# A minibinder along the strand edges of a DUF4097 repeat protein

The starting design was an 85-residue minibinder that paired its own strands with those of a DUF4097 family beta strand repeat-containing protein from Heyndrickxia. All structures and binding outcomes described here were predicted by computation, and none came from an experiment.

Target sequence: MYVPEKWYESLQVKNNDGRVRAGDLVARDIRIKTENGKIERNHISGDTITAEANDGSSTLENVKASLVKVKSENGKIVLKNLDSRVSGKAGDGSILFTTRHLNHPVELRAIDGNIKIQTEENPANATIRASAEDGRVDIFGSSDGNRVFGSGKPLIQLFTADGNIAVEKTK

Starting binder: SELSFEFDDDGRLRAIRDDGRIILRFSEDGSSAILYVPDADLPTLRVEVENPRVDVEKIRLSIDDRTTRVRFEDGDNTAEVIVRR

The two are predicted to dock like this:
């Protein structure tokens, strides 16, 4: 008799047009892809969580995982309260990442769009590297694209080809 | 396992049950399909996809020991959900 796992092994969803909503679930590998539409995920736990949208926004909120990957060709990426390493890529669209603490590695990349991180507290430890090829960088009021706090871990890496990058404290 | 099909007053598919447990239903306005994957040890998994209501013959459902697969295909309107235990 095998001891059952506490998580589903995987969830895969592919939807051509329309919204995909998933929440209150625990699975090791979660993959959601839509061609035209939104991905909305809330209260999810897993190992690897992947969301891809061609045309449409992706919103992930209250997620605990080892890794969250989000990609959108045309549309906004909104990430809130992720307890996870994060990789986000946007083509034409902005990336907004709101969190209490910056305590995991983050890589956010855009081609045409702004990148904004809003955190409740200044990081005790982090290295924040931001590069905007055509735009401004503002890391807690400084235009210096390389800010080191405490131990310098984790690494927060932000890039946009055409747009602004801001890392700021929420009110 | 015994599949049963529930229809609304207009004759449109509203839900599919497997041995009395809901595994698929449509939202009240018919704009979304909601998949449920019940399990004895794990919380019931719930996934909602926006998918216009389709005839039952355009739904493919496959359930085995470890995998539940649902596929909707009506011309260009397609969706697929695969869950593994």
């Amino acid at each position: 008799m095998y001891v059952p796992e506490k998580w589903y092994e995987s969830l895969q969803v592919k939807n051509n047009d329309g919204r995909v909503r998933a929440g209150d679930l625990v699975a090791r590998d979660i993959r959601i892809k839509t061609e035209n539409g939104k991905i909305e995920r809330n209260h999810i736990s897993g190992d690897t969580i992947t969301a891809e949208a061609n045309d449409g926004s992706s919103t992930l909120e209250n997620v605990k995982a080892s890794l969250v990957k989000v990609k959108s060709e045309n549309g906004k990426i909104v990430l809130k309260n992720l307890d996870s390493r994060v990789s986000g890529k946007a083509g034409d669209g902005s990336i907004l990442f709101t969190t209490r603490h910056l305590n995991h590695p983050v890589e956010l990349r855009a081609i045409d769009g702004n990148i904004k991180i809003q955190t409740e507290e200044n990081p005790a430890n982090a290295t924040i590297r931001a590069s905007a090829e055509d735009g401004r960088v503002d890391i807690f009021g400084s235009s210096d694209g390389n800010r080191v706090f405490g131990s310098g871990k984790p690494l927060i890496q932000l890039f946009t080809a055409d747009g602004n990058i801001a890392v700021e404290k929420t009110k | 396992s015994e599949l049963s099909f529930e229809f609304d007053d207009d004759g449109r598919l509203r839900a599919i049950r497997d041995d009395g447990r809901i595994i698929l239903r449509f939202s009240e306005d018919g704009s979304s399909a909601i998949l449920y994957v019940p399990d004895a040890d794990l919380p019931t998994l719930r996934v909602e996809v926006e998918n216009p209501r389709v005839d039952v013959e355009k739904i493919r459902l496959s359930i085995d020991d470890r995998t539940t697969r649902v596929r909707f295909e009506d011309g260009d309107n397609t969706a697929e959900v695969i869950v593994r235990r």

Binder strand 8 ran alongside target residues E9 to N16, with backbone hydrogen bonds from T78, E80, I82 and R84. On binder strand 5, E48 and E50 paired with target R21 and R19. Binder V47, V49 and V81 rested against target L11, V20 and V13, respectively, while binder L42, L45, V83 and R85 gathered around target Y8.

## The strand ends near target N16 and R19

Step 1 introduced V49L+T78E, and the target was predicted to find this binder an essentially unchanged partner. Leucine lay against target V20 as valine had. Binder E78 kept the backbone pairing with target N16 but lost threonine's additional hydrogen bond, while binder E48 gained packing against target R21. Neither substitution was kept.

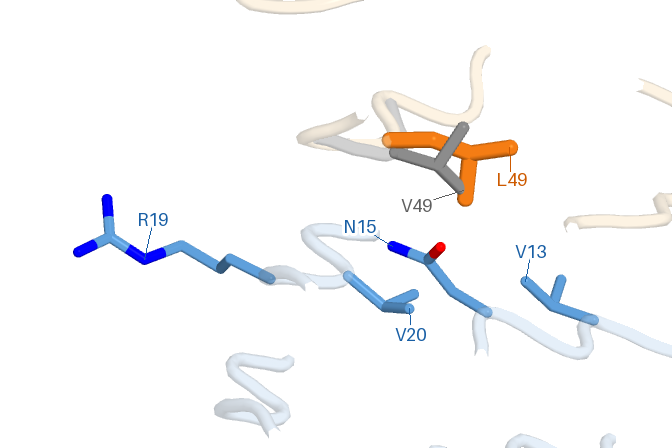
Binder V49L beside target V13, N15, R19 and V20, with the old side chain in gray, the new one in orange and target residues in blue. Throughout, dashed lines are the polar contacts of just the one model drawn; the text goes by what most predictions agree on, which may be fewer bonds.

In step 2, the E50S+R60E variant was expected to bind more weakly than the starting design. Serine preserved the contacts with target R19, but lost glutamate's packing against target G18 and its backbone hydrogen bond to target N15, which bonded to binder N51 instead. Binder position 60 had no lasting contact in either form, so the shortened residue 50 was the likelier cause. The variant was dropped.

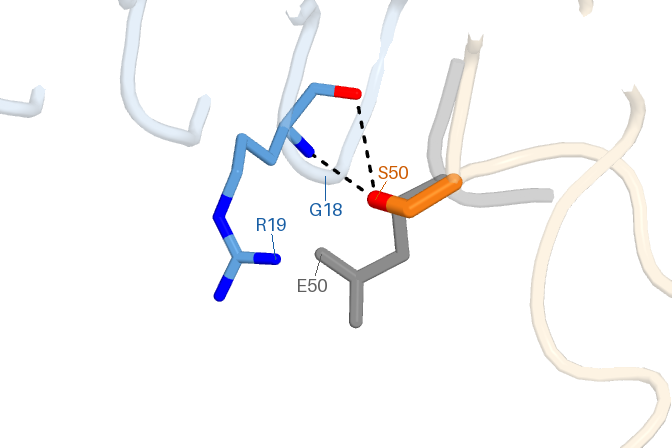
Binder E50S with target G18 and R19.

## Around target Y8 and L11

The modelled complex with V37L+P43T+D76K, in step 3, held together far less tightly than the original. Binder V37 and P43 had offered backbone hydrogen bonds to target Y8, and D76 had only grazed target N16. The variant could not be placed reliably, so its contacts were unknown. Losing proline may have loosened the loop beside target Y8, although that substitution was not tested alone.

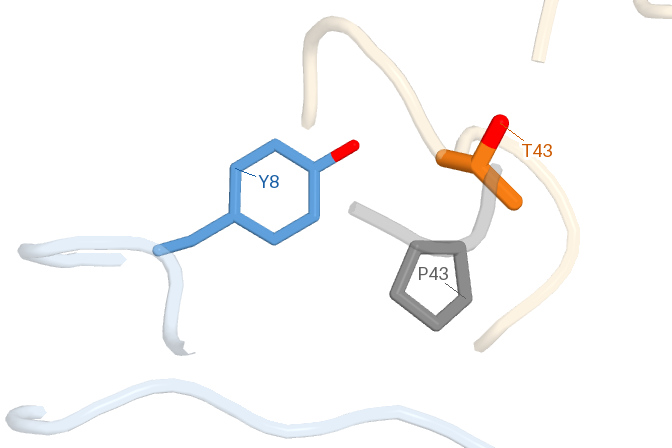
Binder P43T near target Y8, overlaid on the earlier design's pose.

With L42Y+V49L in step 4, the target was predicted to find the binder a much looser partner. Binder L42 had lain across target K6, W7 and Y8, and V49 against target V20, but no dependable arrangement emerged for the variant. Since V49L had been tolerated in step 1, the bulkier tyrosine, or the pair together, may have fitted poorly among these particular binder neighbours.

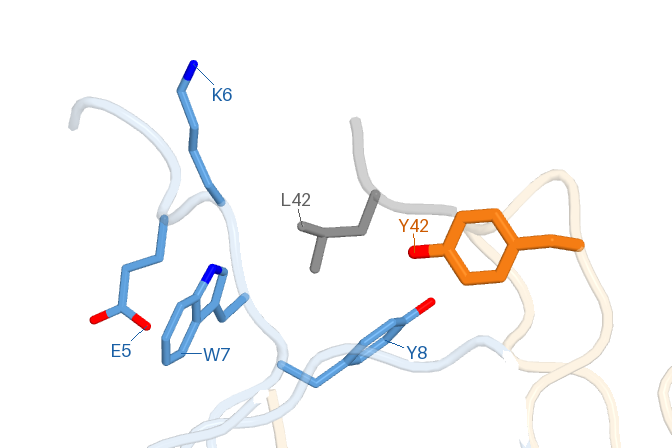
Binder L42Y with target E5, K6, W7 and Y8, superposed on the earlier pose.

The L45E+R85N variant of step 5 was expected to show far weaker binding than the starting design. Both original side chains had leaned on target Y8, and the variant's position was uncertain. A carboxylate would plausibly be costly to bury where leucine had met an aromatic ring, and asparagine lacked arginine's long aliphatic stem.

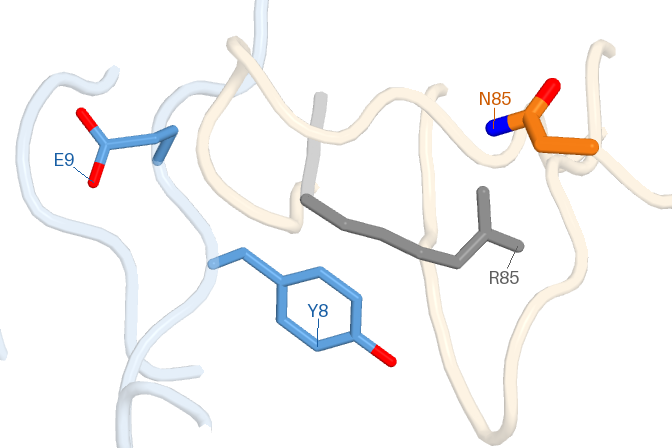
Binder R85N beside target Y8 and E9, laid onto the earlier pose.

## The strand pairing at target K14

In step 6, the complex with V47R+E80P was computed to be much less tight than the original, with no trustworthy geometry. Arginine put a long, charged side chain where binder V47 had met target L11. Proline removed the amide hydrogen from a backbone that had paired with target K14. Either substitution could have disrupted the interface.

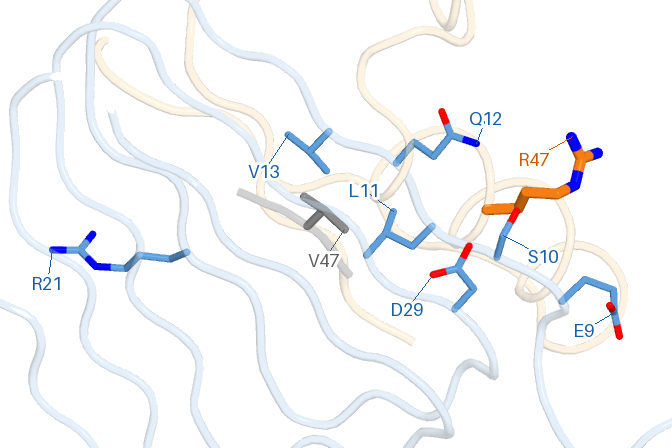
Binder V47R on the earlier pose, among target residues including L11, V13 and R21.

Step 7 brought in L45S+E80A, which was predicted to give the target a far looser partner. The new contacts could not be established. Alanine could in principle still pair its backbone with target K14, whereas small, polar serine seemed a poor replacement for leucine against target Y8. As in step 5, this suggested that binder position 45 needed nonpolar bulk. The starting design remained the best design so far.

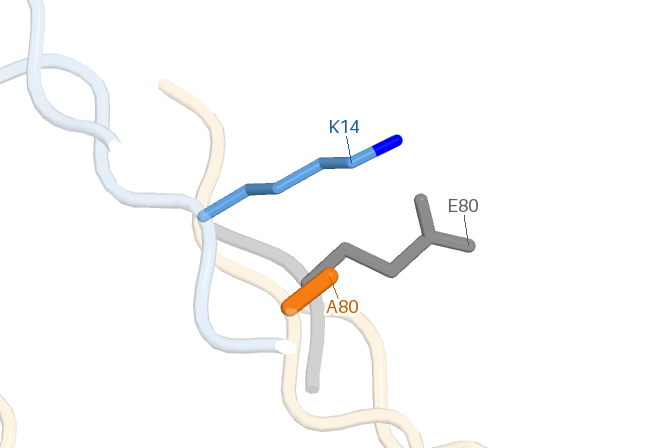
Binder E80A with target K14.

The T78L+E80D variant of step 8 was expected to bind more strongly than the starting design. Both positions kept their backbone pairing, with target N16 and K14 respectively, and threonine's extra hydrogen bond to N16 disappeared. These contacts did not explain the gain. Both substitutions were carried forward.

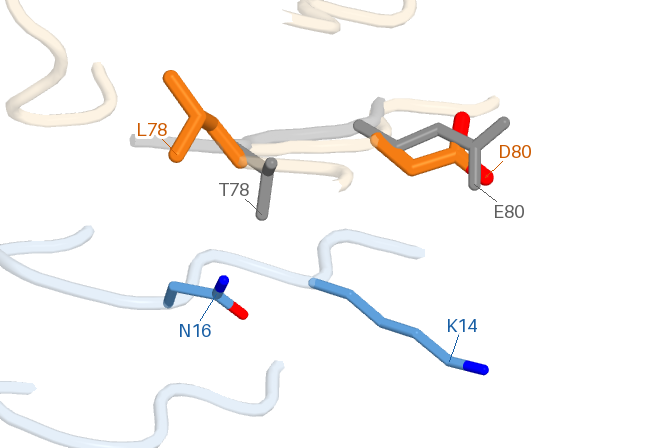
Binder T78L+E80D with target K14 and N16.

## Between target Y8 and L25

In step 9, the modelled complex with L45A+D80E+R85M was less tight than that of the best design so far. Binder M85 still lay against target Y8 and E80 still paired with target K14, but A45 only brushed target Y8 and L25. Elsewhere, binder P43 and E50 lost contacts while V37, R46 and N51 gained some. Reduced bulk at position 45 was a plausible cause, and the variant was set aside.

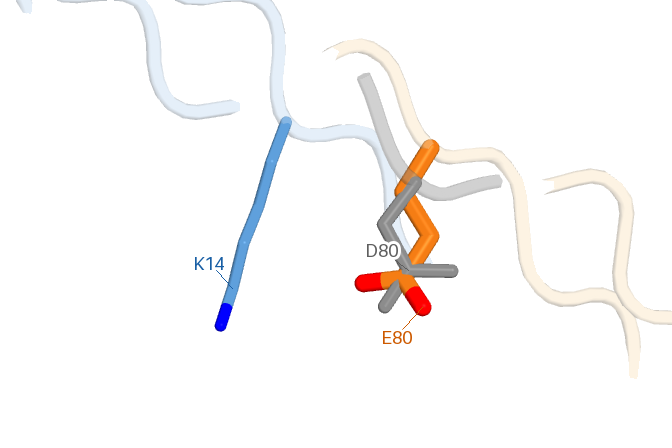
Binder D80E with target K14.

With L42Y+L45I+D80E in step 10, the target was predicted to find the binder a tighter partner. Binder Y42 covered target K6, W7 and Y8, I45 reached target L25 as well as Y8, and E80 kept the pairing with target K14. Binder V47 also gained contact with target V13, while binder D39 lost contact with target Y8. The contrast with step 4 suggested that tyrosine's effect depended on its surroundings, perhaps including the branched isoleucine. All three substitutions were kept.

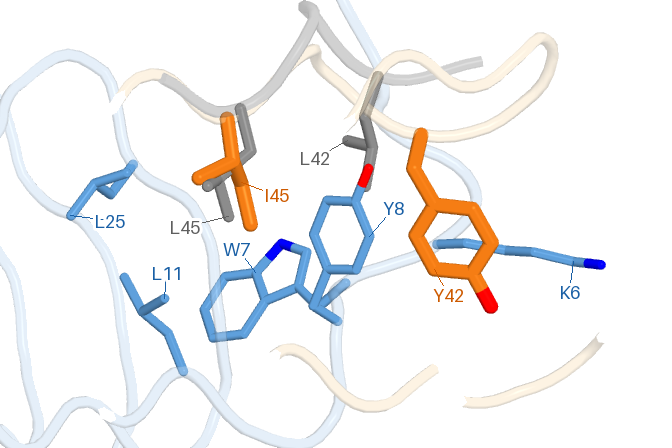
Binder L42Y+L45I with target K6, W7, Y8, L11 and L25.

## Around target N15

The V47M+E50M+L78K variant of step 11 was expected to bind far more weakly than the best design so far, and it had no reliable placement. Binder V47 had touched target L11 and V13, E50 had engaged target N15, G18 and R19, and L78 had paired with target N16. The loss of E50 echoed step 2, but with several sites disturbed at once, no single substitution could be blamed. None was retained.

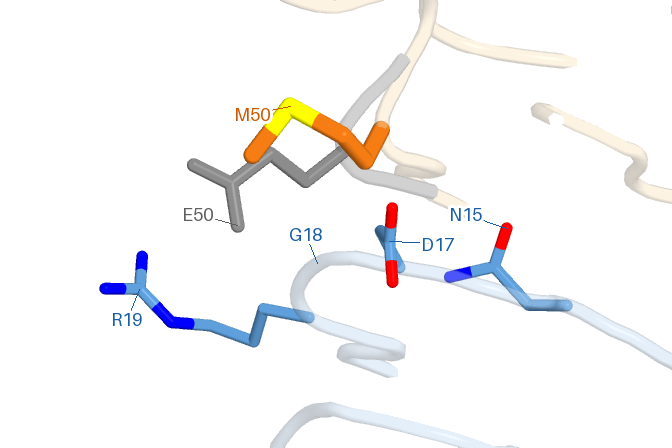
Binder E50M with target N15, D17, G18 and R19.

In step 12, the complex with V49L+N51R was computed to be tighter than that of the best design so far. Binder L49 reached target N15 while still touching V20, and R51 formed a hydrogen bond to N15 where asparagine had made no lasting contact. Fuller engagement of N15 apparently outweighed the loss of binder V37's bond to target Y8 and of V47's packing against target L11. The pair was carried forward.

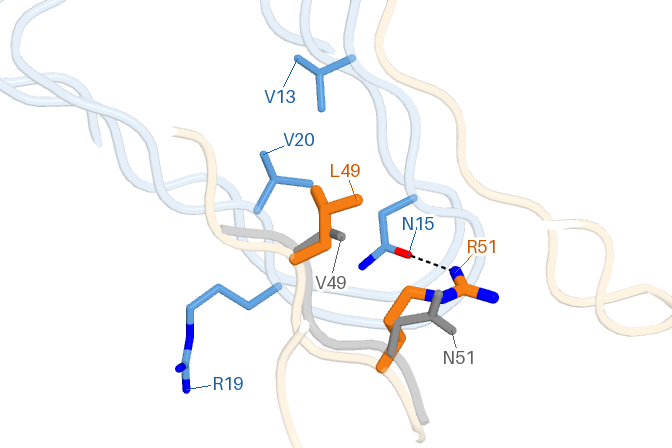
Binder V49L+N51R with target V13, N15, R19 and V20.

## Binder strands 4 and 5

Step 13 introduced V37L+E73K, which was predicted to leave the target with a looser partner. Like valine, binder L37 merely skimmed target Y8, and position 73 made no persistent contact with either charge. The contacts offered no explanation, and the variant was dropped.

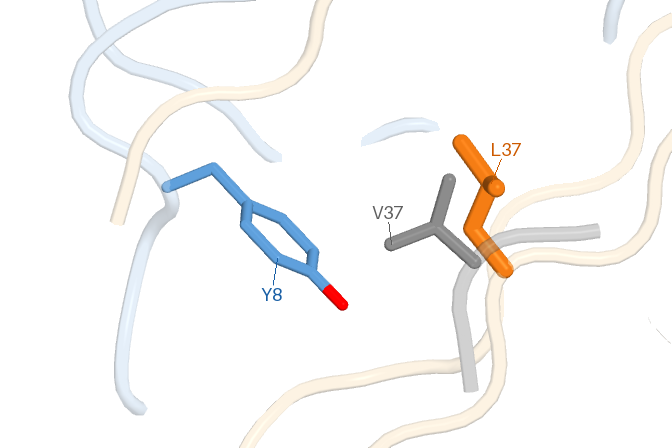
Binder V37L with target Y8.

The V47I+L61V variant of step 14 was expected to bind about as well as the best design so far. Binder I47 regained contact with target L11 while keeping V13, and position 61 stayed out of the interface. A slightly larger beta-branched residue thus seemed tolerated at position 47, but the pair was not adopted.

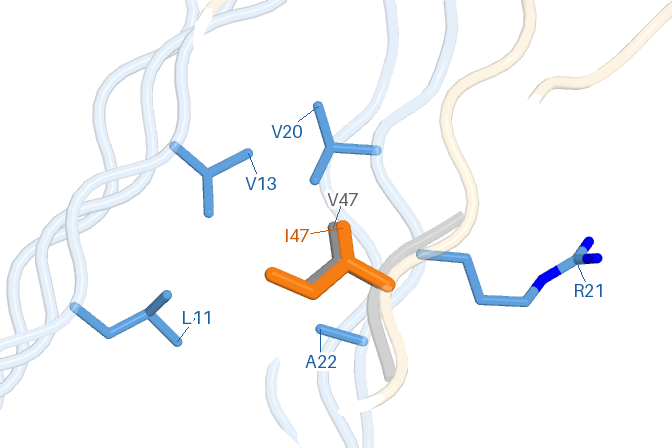
Binder V47I with target L11, V13, V20, R21 and A22.

In step 15, the modelled complex with I45M+E48W+E80Q was less tight than that of the best design so far. Binder M45 extended its reach to target V26, W48 traded the salt bridge with target R21 for packing against R19 and R21, and Q80 kept the pairing with target K14. Binder Y42 and P43 lost contact with target Y8 as V37 and P38 gained it, and binder R85 approached the like charge of target K6. The lost salt bridge, the shifted contacts or the repulsion could each have contributed.

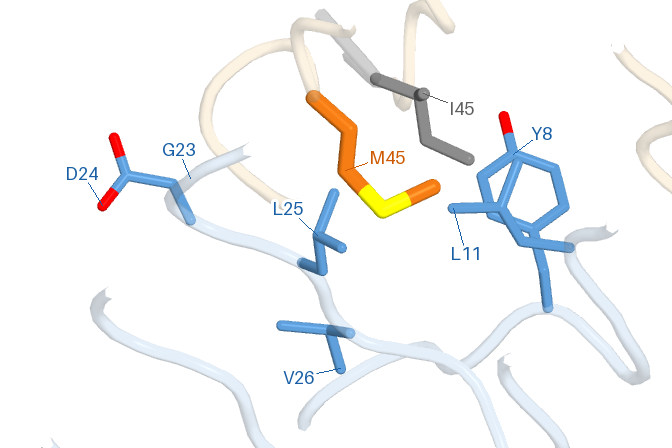
Binder I45M among target residues including Y8, L25 and V26.

## The whole interface

The best design overall came from step 12. It carried L42Y+L45I+V49L+N51R+T78L, with position 80 back at glutamate, and was predicted to bind far better than the starting design, through a confidently modelled interface.

Final binder: SELSFEFDDDGRLRAIRDDGRIILRFSEDGSSAILYVPDADYPTIRVELERPRVDVEKIRLSIDDRTTRVRFEDGDNLAEVIVRR

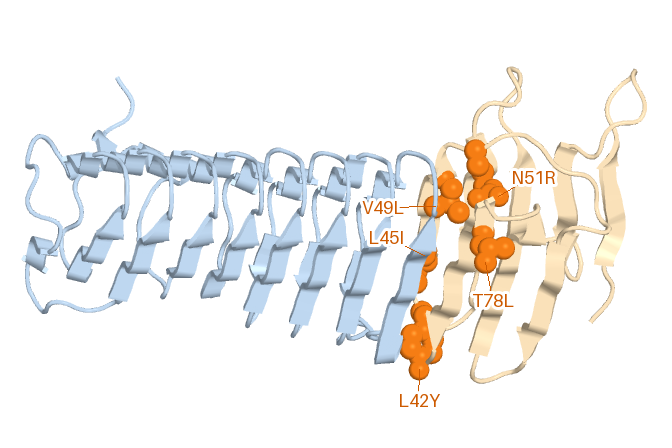
The final complex, with the target in pale blue, the binder in pale orange and side chains that differ from the start as orange spheres.

The predictions favored a binder that paired its backbone with the target through positions 48 and 50 and through 78, 80, 82 and 84. Every improved design had leucine at 78 and an acidic residue at 80. Each also kept glutamate at 48, opposite target R21, and at 50, beside target G18 and R19.

Around target Y8, they favored retaining binder P43 and a branched, nonpolar residue at 45, with tyrosine at 42 succeeding in the company of I45. Valine or isoleucine suited binder position 47, against target V13, and binder L49 with R51 suited target N15.

They disfavored variants with small or charged residues at binder position 45, long side chains at 47, proline in the pairing strand, or replacements for V37, P43, E48, E50 or R85. Because every step combined substitutions, these preferences remained inferences about residues in context.